# Mutating a minibinder against a MarR family regulator

The target is a MarR family transcriptional regulator from Aequoribacter fuscus.

Target sequence: MPMPRSTVNFVPSSLGFLLNDISRTFRRHFDVKMAEYGLTQAQWRALLIMATREGCTQRELSDALDVQPISIARLLDRMVKGGWVKREPCPNDRRAHRLYLTSQCDPILEVAKAASQEILGRAYQGISDAELAQLLATLERIKNNLDQTS

Starting binder sequence: SDEEVRKALKKVRKRVRKNLRGEVDEEEDRELAREAIRILAADPKYREIADIAGFLIGPVGSAAIALRFIAKQLQ

The predicted pose of the binder on its target:
């Protein structure tokens, strides 16, 4: 029986294609969910970084997001105007500001949780716990094989 | 087991506090989150927490957020 016209990397069942495509699709759904909150991808990534670090500086945020300082300044101006973030001068560096989330951000972890639950629930629809467990075990074995060094 | 989960949670809480203070170590966060998820996923009681934490590490891209999520869910 001949294979489909496409090569393995174009066949939906190929491992590499599926892993990459699923990962991208998960991210796209998460972006859509965050956009319903009025947040761009850059904005929700910035919020999540700031949620883990109290008083993160603008330079630290720029480094974590791997963006130029001018791009970060524009992003933060919009987030401050939107009521998500406030700036405070850093006492030890006049060109630095410490960034704090406002109470508008209080639900950010719950929003991320709810989005994750919805996306995962959709992804797992019609898949039994036993099927999922077997899939994960197989994927873990594949990863372990790749991690082995001679 | 509940004992393994408690031990993992203590380590997770410690890293969360370090991150909040600005003592960032992304590799340590990823290693700890991965270990915590493995422990949680082995117990049906905690499977959903493990799934969400994994999503936060992978597609969302933040091990630090995953650790904070775990700490909040298990407090």

All structures and outcomes described here are computed predictions that have not been verified by experiment.

## Round 1: V24L and A64I

With V24L and A64I, predicted binding was much weaker, and the starting design remained the incumbent. The binder's loop residue V24 had rested against target R53, and A64, in helix 4, against target T52. Both side chains grew, possibly crowding this patch, but the mutant could not be placed reliably enough to tell.

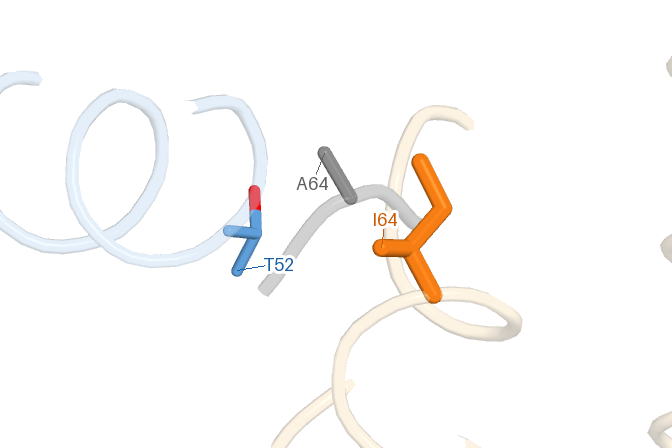
Binder mutation A64I beside target T52, with the old side chain gray, the new one orange and target residues blue. Each close-up shows one of several predicted models, with close polar atoms joined by dashes; the text follows the consensus of the predictions, so the two can differ.

## Round 2: L20R and P59I

L20R and P59I made predicted binding much stronger, and this design became the incumbent. In helix 1, R20 kept the leucine's backbone hydrogen bonds to target T52 and E54, and traded packing against T52 for a salt bridge to E54.

In helix 3, P59 had touched target F26 and hydrogen-bonded through its backbone to R27. I59 lost that bond but nestled among F26, R27, F30 and W44, a largely aromatic patch suited to a branched hydrocarbon. Binder V60 left F30 and W44 and gained a backbone hydrogen bond to target R45, while binder L56 reached F30. Either mutation could have driven the gain.

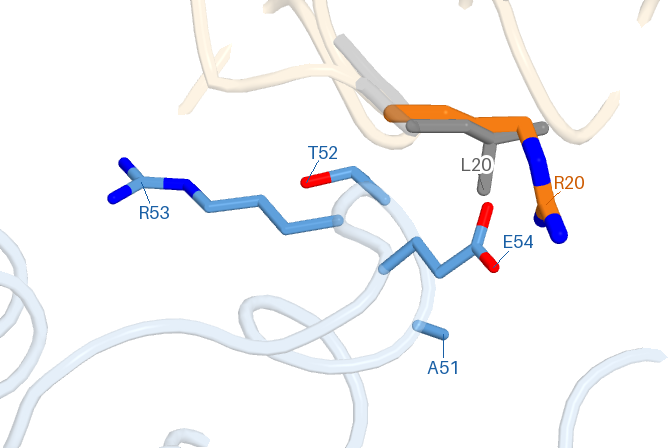
Binder L20R with target A51, T52, R53 and E54.

## Round 3: R34E and D51E

R34E with D51E left predicted binding about the same, so neither was kept. In helix 2, R34 had sat near the like-charged target K143, but the glutamate only grazed that lysine. In helix 3, D51 had contacted target L120 and hydrogen-bonded to Y124, whereas the longer E51 hardly reached either. Relief of repulsion may have offset lost contact, or neither site mattered much.

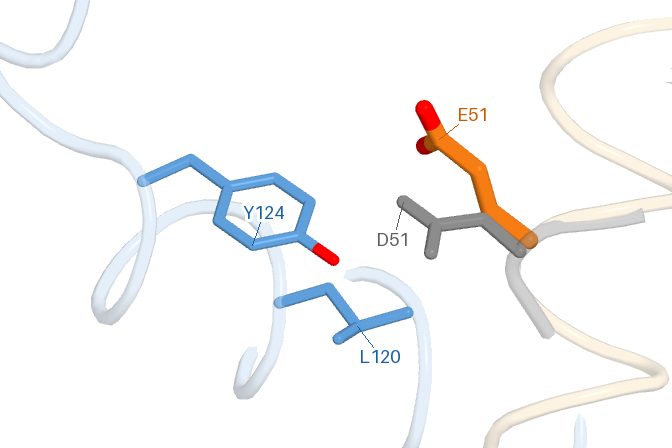
Binder D51E with target L120 and Y124.

## Round 4: E48Q and I52N

The design carrying E48Q and I52N, both in helix 3, was predicted to bind more weakly than the incumbent. Q48 preserved the glutamate's hydrogen bond and packing with target Q117. I52 had lain across target K113, S116 and Q117, while N52 offered only a hydrogen bond to S116. Lost nonpolar coverage at position 52 was the likelier cost.

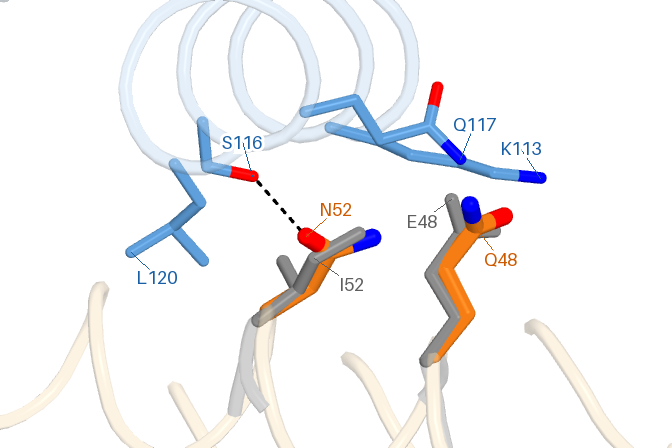
Binder I52N and E48Q with target K113, S116, Q117 and L120.

## Round 5: R6E and D51E

Predicted binding was essentially unchanged by R6E and D51E, and the incumbent stayed. Binder position 6, in helix 1, had no lasting target contact with either charge. This time E51 held the hydrogen bond and packing with target Y124, though it no longer lay against L120.

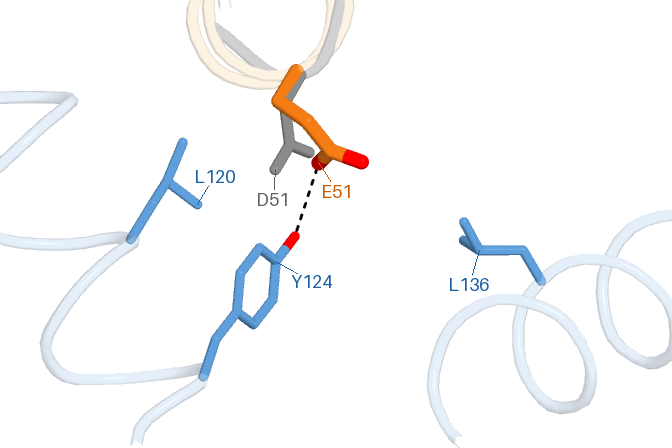
Binder D51E with target L120, Y124 and L136.

## Round 6: N19G and Q73E

N19G and Q73E brought no appreciable change in predicted binding and were dropped. Position 19, in helix 1, only brushed target T52 and R53 before and after. In helix 4, Q73 had hydrogen-bonded to target E110 and K113. E73 formed a salt bridge with K113 but stood near the like-charged E110, so attraction and repulsion may have cancelled.

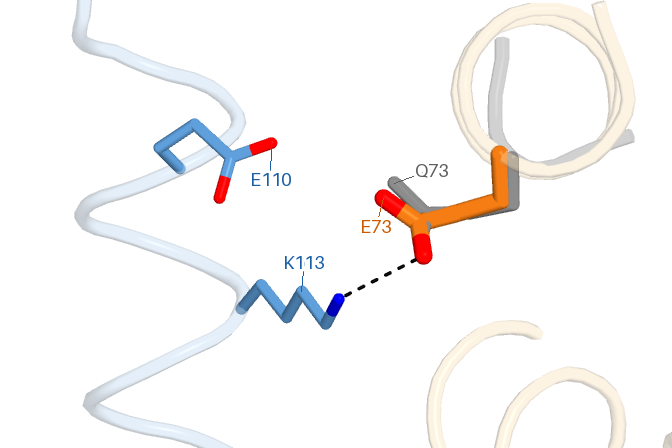
Binder Q73E with target E110 and K113.

## Round 7: N19S and F55Y

N19S with F55Y gave weaker predicted binding. S19 gained a hydrogen bond to the backbone of target T52. In helix 3, F55 had occupied a pocket of target F26, F30, S116, I119 and L120. Y55 kept those contacts and added a hydrogen bond to the F26 backbone, while binder I52 slipped off target Q117. The contacts did not clearly explain the loss, though burying a hydroxyl in a greasy pocket can be costly.

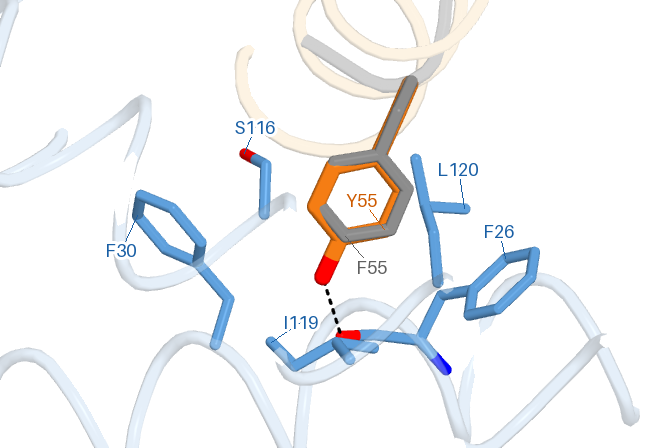
Binder F55Y with target F26, F30, S116, I119 and L120.

## Round 8: I59F and R68H

Combining I59F and R68H weakened predicted binding greatly. F59 lay against target S23 and F26, abandoning R27, F30 and W44, and binder V60 returned to F30 and W44. The rigid ring may not have fitted the isoleucine's space. In helix 4, H68 kept the arginine's contact with target L109 and added T52, but lost its hydrogen bond to the A51 backbone.

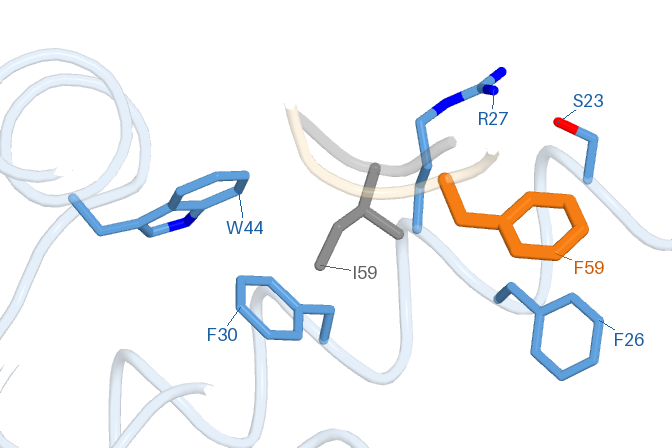
Binder I59F with target S23, F26, R27, F30 and W44.

## Round 9: S1G and D51E

The S1G and D51E design was predicted to bind about as tightly as the incumbent and did not replace it. The binder's first residue made no persistent target contact in either form. E51 leaned on target Y124 without the aspartate's hydrogen bond or L120 contact. Across the D51E designs, that bond came and went with little effect, suggesting it was dispensable.

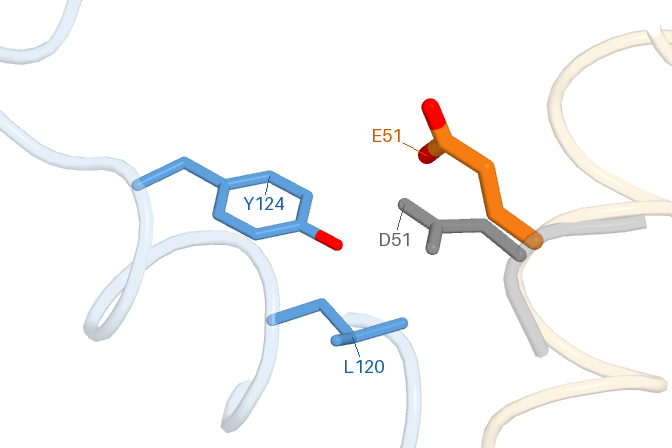
Binder D51E with target L120 and Y124.

## Round 10: I52Y and F69L

Predicted binding was much weaker after I52Y and F69L. Y52 still met target K113 and S116 but not Q117. In helix 4, F69 had rested on target K113, whose long hydrocarbon stem can support a ring, and the smaller L69 found no stable partner. Binder R20 also lost its bonds to target T52 and E54, hinting that the whole binder had shifted.

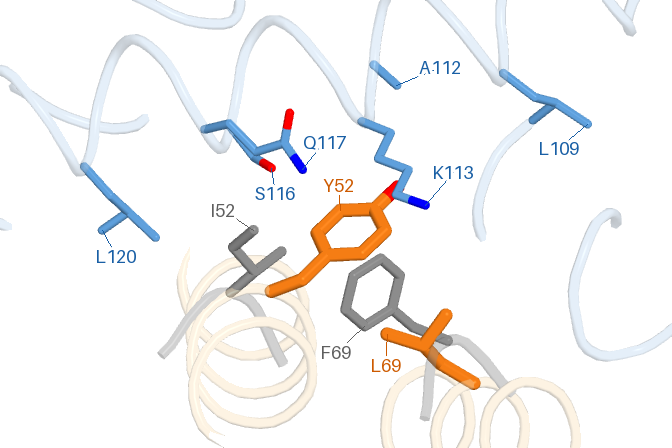
Binder I52Y and F69L with target L109, A112, K113, S116, Q117 and L120.

## Round 11: N19T and F55S

With N19T and F55S, the binder was predicted to bind more weakly. T19 made firmer contact with target T52 than the asparagine had. S55 hydrogen-bonded to target S116 and touched L120, but gave up F26, F30 and I119. A small polar side chain probably left too much of the pocket empty.

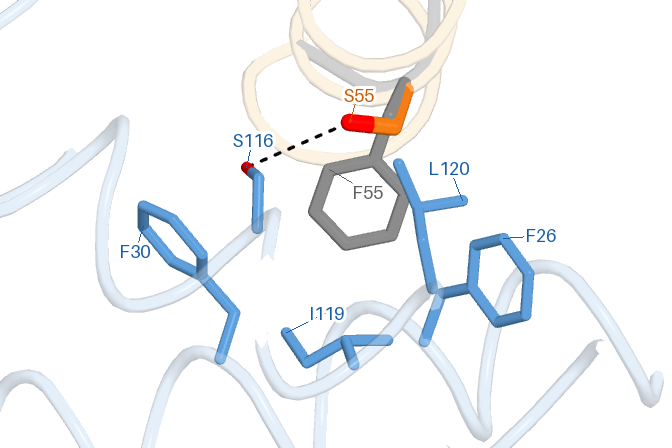
Binder F55S with target F26, F30, S116, I119 and L120.

## Round 12: N19Y and V60N

N19Y and V60N produced much weaker predicted binding. Y19 merely skimmed target A51 and E54. In helix 3, V60 had sat against target L48 and I49 with a backbone hydrogen bond to R45, and N60 retained only L48. An amide was plausibly a poor match for these hydrophobic neighbors. However, binder R20 also lost its bonds to T52 and E54, so the adjacent tyrosine may have contributed.

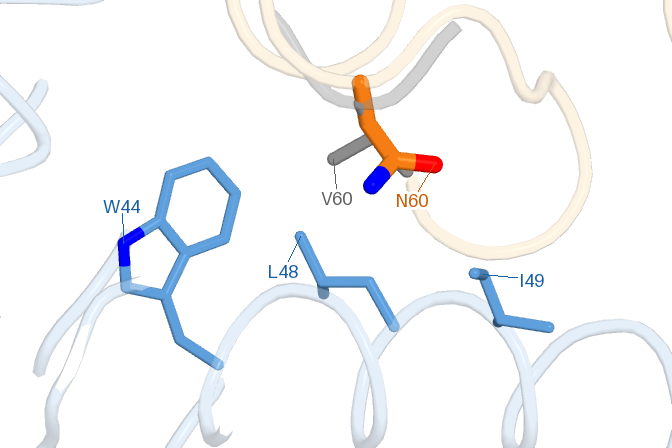
Binder V60N with target W44, L48 and I49.

## Round 13: F55G and F69D

Predicted binding fell steeply with F55G and F69D. Glycine vacated the pocket, leaving only faint contact with target S116 and L120, and binder E48 lost hold of target Q117. D69 stayed against target K113 and added a salt bridge, which apparently could not make up for the missing aromatic rings.

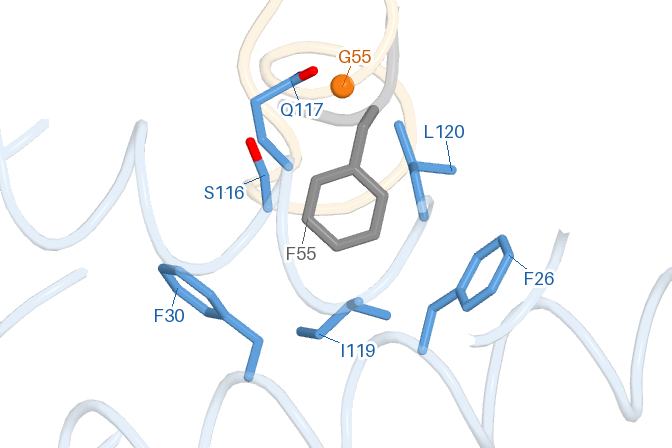
Binder F55G with target F26, F30, S116, Q117, I119 and L120.

## Round 14: I59D and V60I

The I59D and V60I mutant was predicted to bind much more weakly. D59 left the aromatic patch and hydrogen-bonded to target S23, as might be expected of a charge that is costly to bury. I60 moved onto target F30 and W44, giving up the valine's contacts with R45, L48 and I49. Binder R20 lost its backbone hydrogen bonds as well.

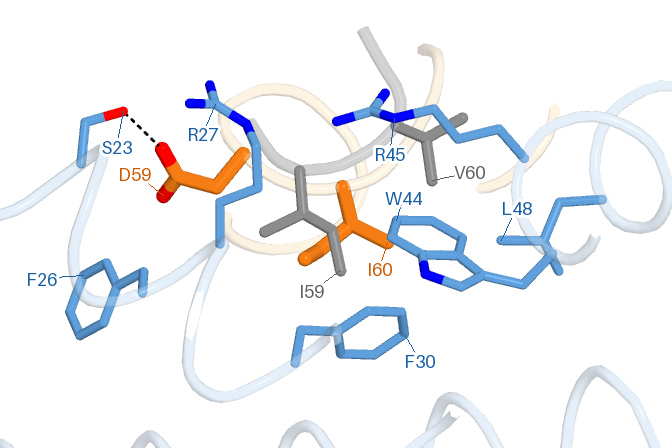
Binder I59D and V60I with target S23, F26, R27, F30, W44, R45 and L48.

## Round 15: R47D and F55E

R47D together with F55E led to much weaker predicted binding. In helix 3, R47 had only just reached target D129, and D47 had no consistent contact. E55 hydrogen-bonded to target S116 and still touched I119 and L120, but lost F26 and F30. Placing a carboxylate in this nonpolar pocket was probably the larger penalty.

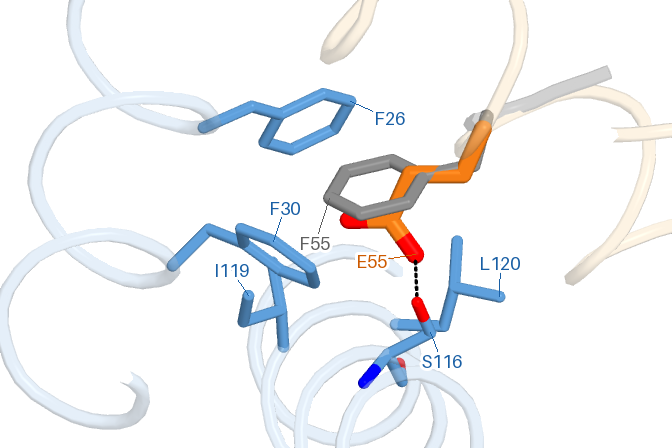
Binder F55E with target F26, F30, S116, I119 and L120.

## Round 16: R20P and I59L

R20P and I59L weakened predicted binding. Proline, which has neither a charge nor a backbone NH, kept a backbone hydrogen bond to target E54 but lost the salt bridge and the bond to T52, although binder G22 picked up the latter. L59 held target R27, F30 and W44 but not F26, and binder F55 and L56 both came off F30. The mutations' separate effects could not be distinguished.

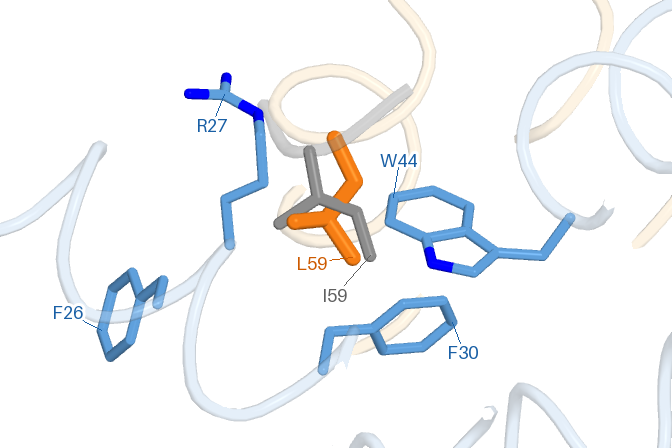
Binder I59L with target F26, R27, F30 and W44.

## Round 17: I57Q and R68Y

With I57Q and R68Y, the binder was predicted to bind more tightly and became the incumbent. Position 57, in helix 3, had no sustained target contact either way. Y68 gave up the arginine's hydrogen bond to the target A51 backbone and instead spread across A51, T52 and L109, while binder F69 also reached L109. Broader packing was the likely benefit, though R68Y was never tested alone. The smaller H68 had covered less of this surface, in a design that also disturbed position 59.

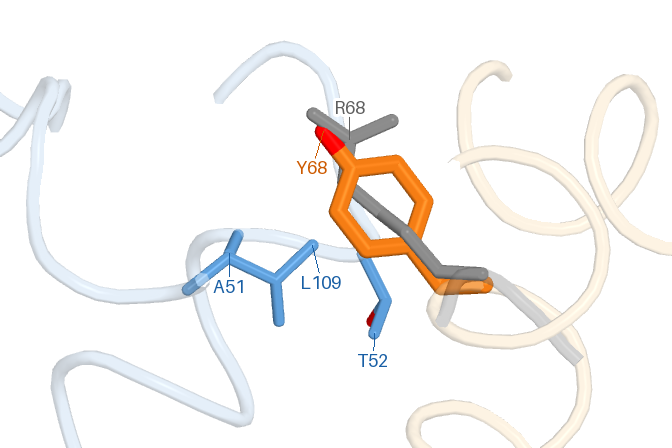
Binder R68Y with target A51, T52 and L109.

## The resulting design

The best design carried L20R, I57Q, P59I and R68Y. It was predicted to bind much more tightly than the starting binder, with a confidently modelled interface.

Final binder sequence: SDEEVRKALKKVRKRVRKNRRGEVDEEEDRELAREAIRILAADPKYREIADIAGFLQGIVGSAAIALYFIAKQLQ

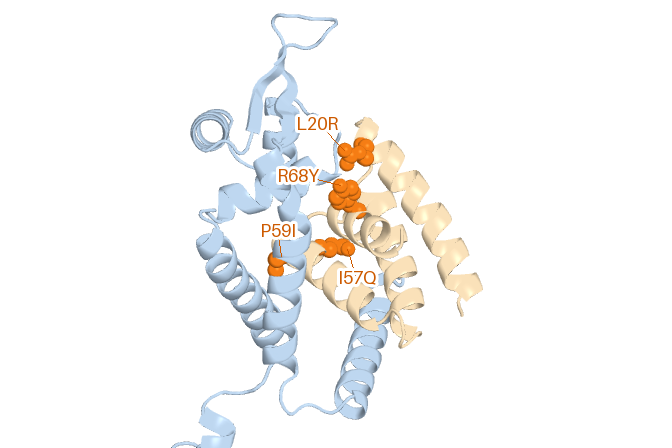
The whole final complex, with the target pale blue, the binder pale orange and side chains that differ from the start as orange spheres.

## What this target wants

The predictions favored a hydrophobic core on binder helix 3: F55 in the pocket of target F26, F30, I119 and L120, I59 against target F26, F30 and W44, V60 against target L48 and I49, and I52 across target S116 and Q117. On helix 4, they favored aromatic Y68 and F69 around target L109, with small A64 beside target T52. At the edge, binder R20 paired with the backbone of target T52 and E54 and with E54's charge.

They disfavored polar, charged or tiny side chains in the core, even when these made new hydrogen bonds, as well as larger rings at binder positions 52, 55 and 59. The substitutions tried at binder positions 1, 6, 34, 51 and 73 made little predicted difference. Because mutations always came in pairs, each single-position preference remains an inference.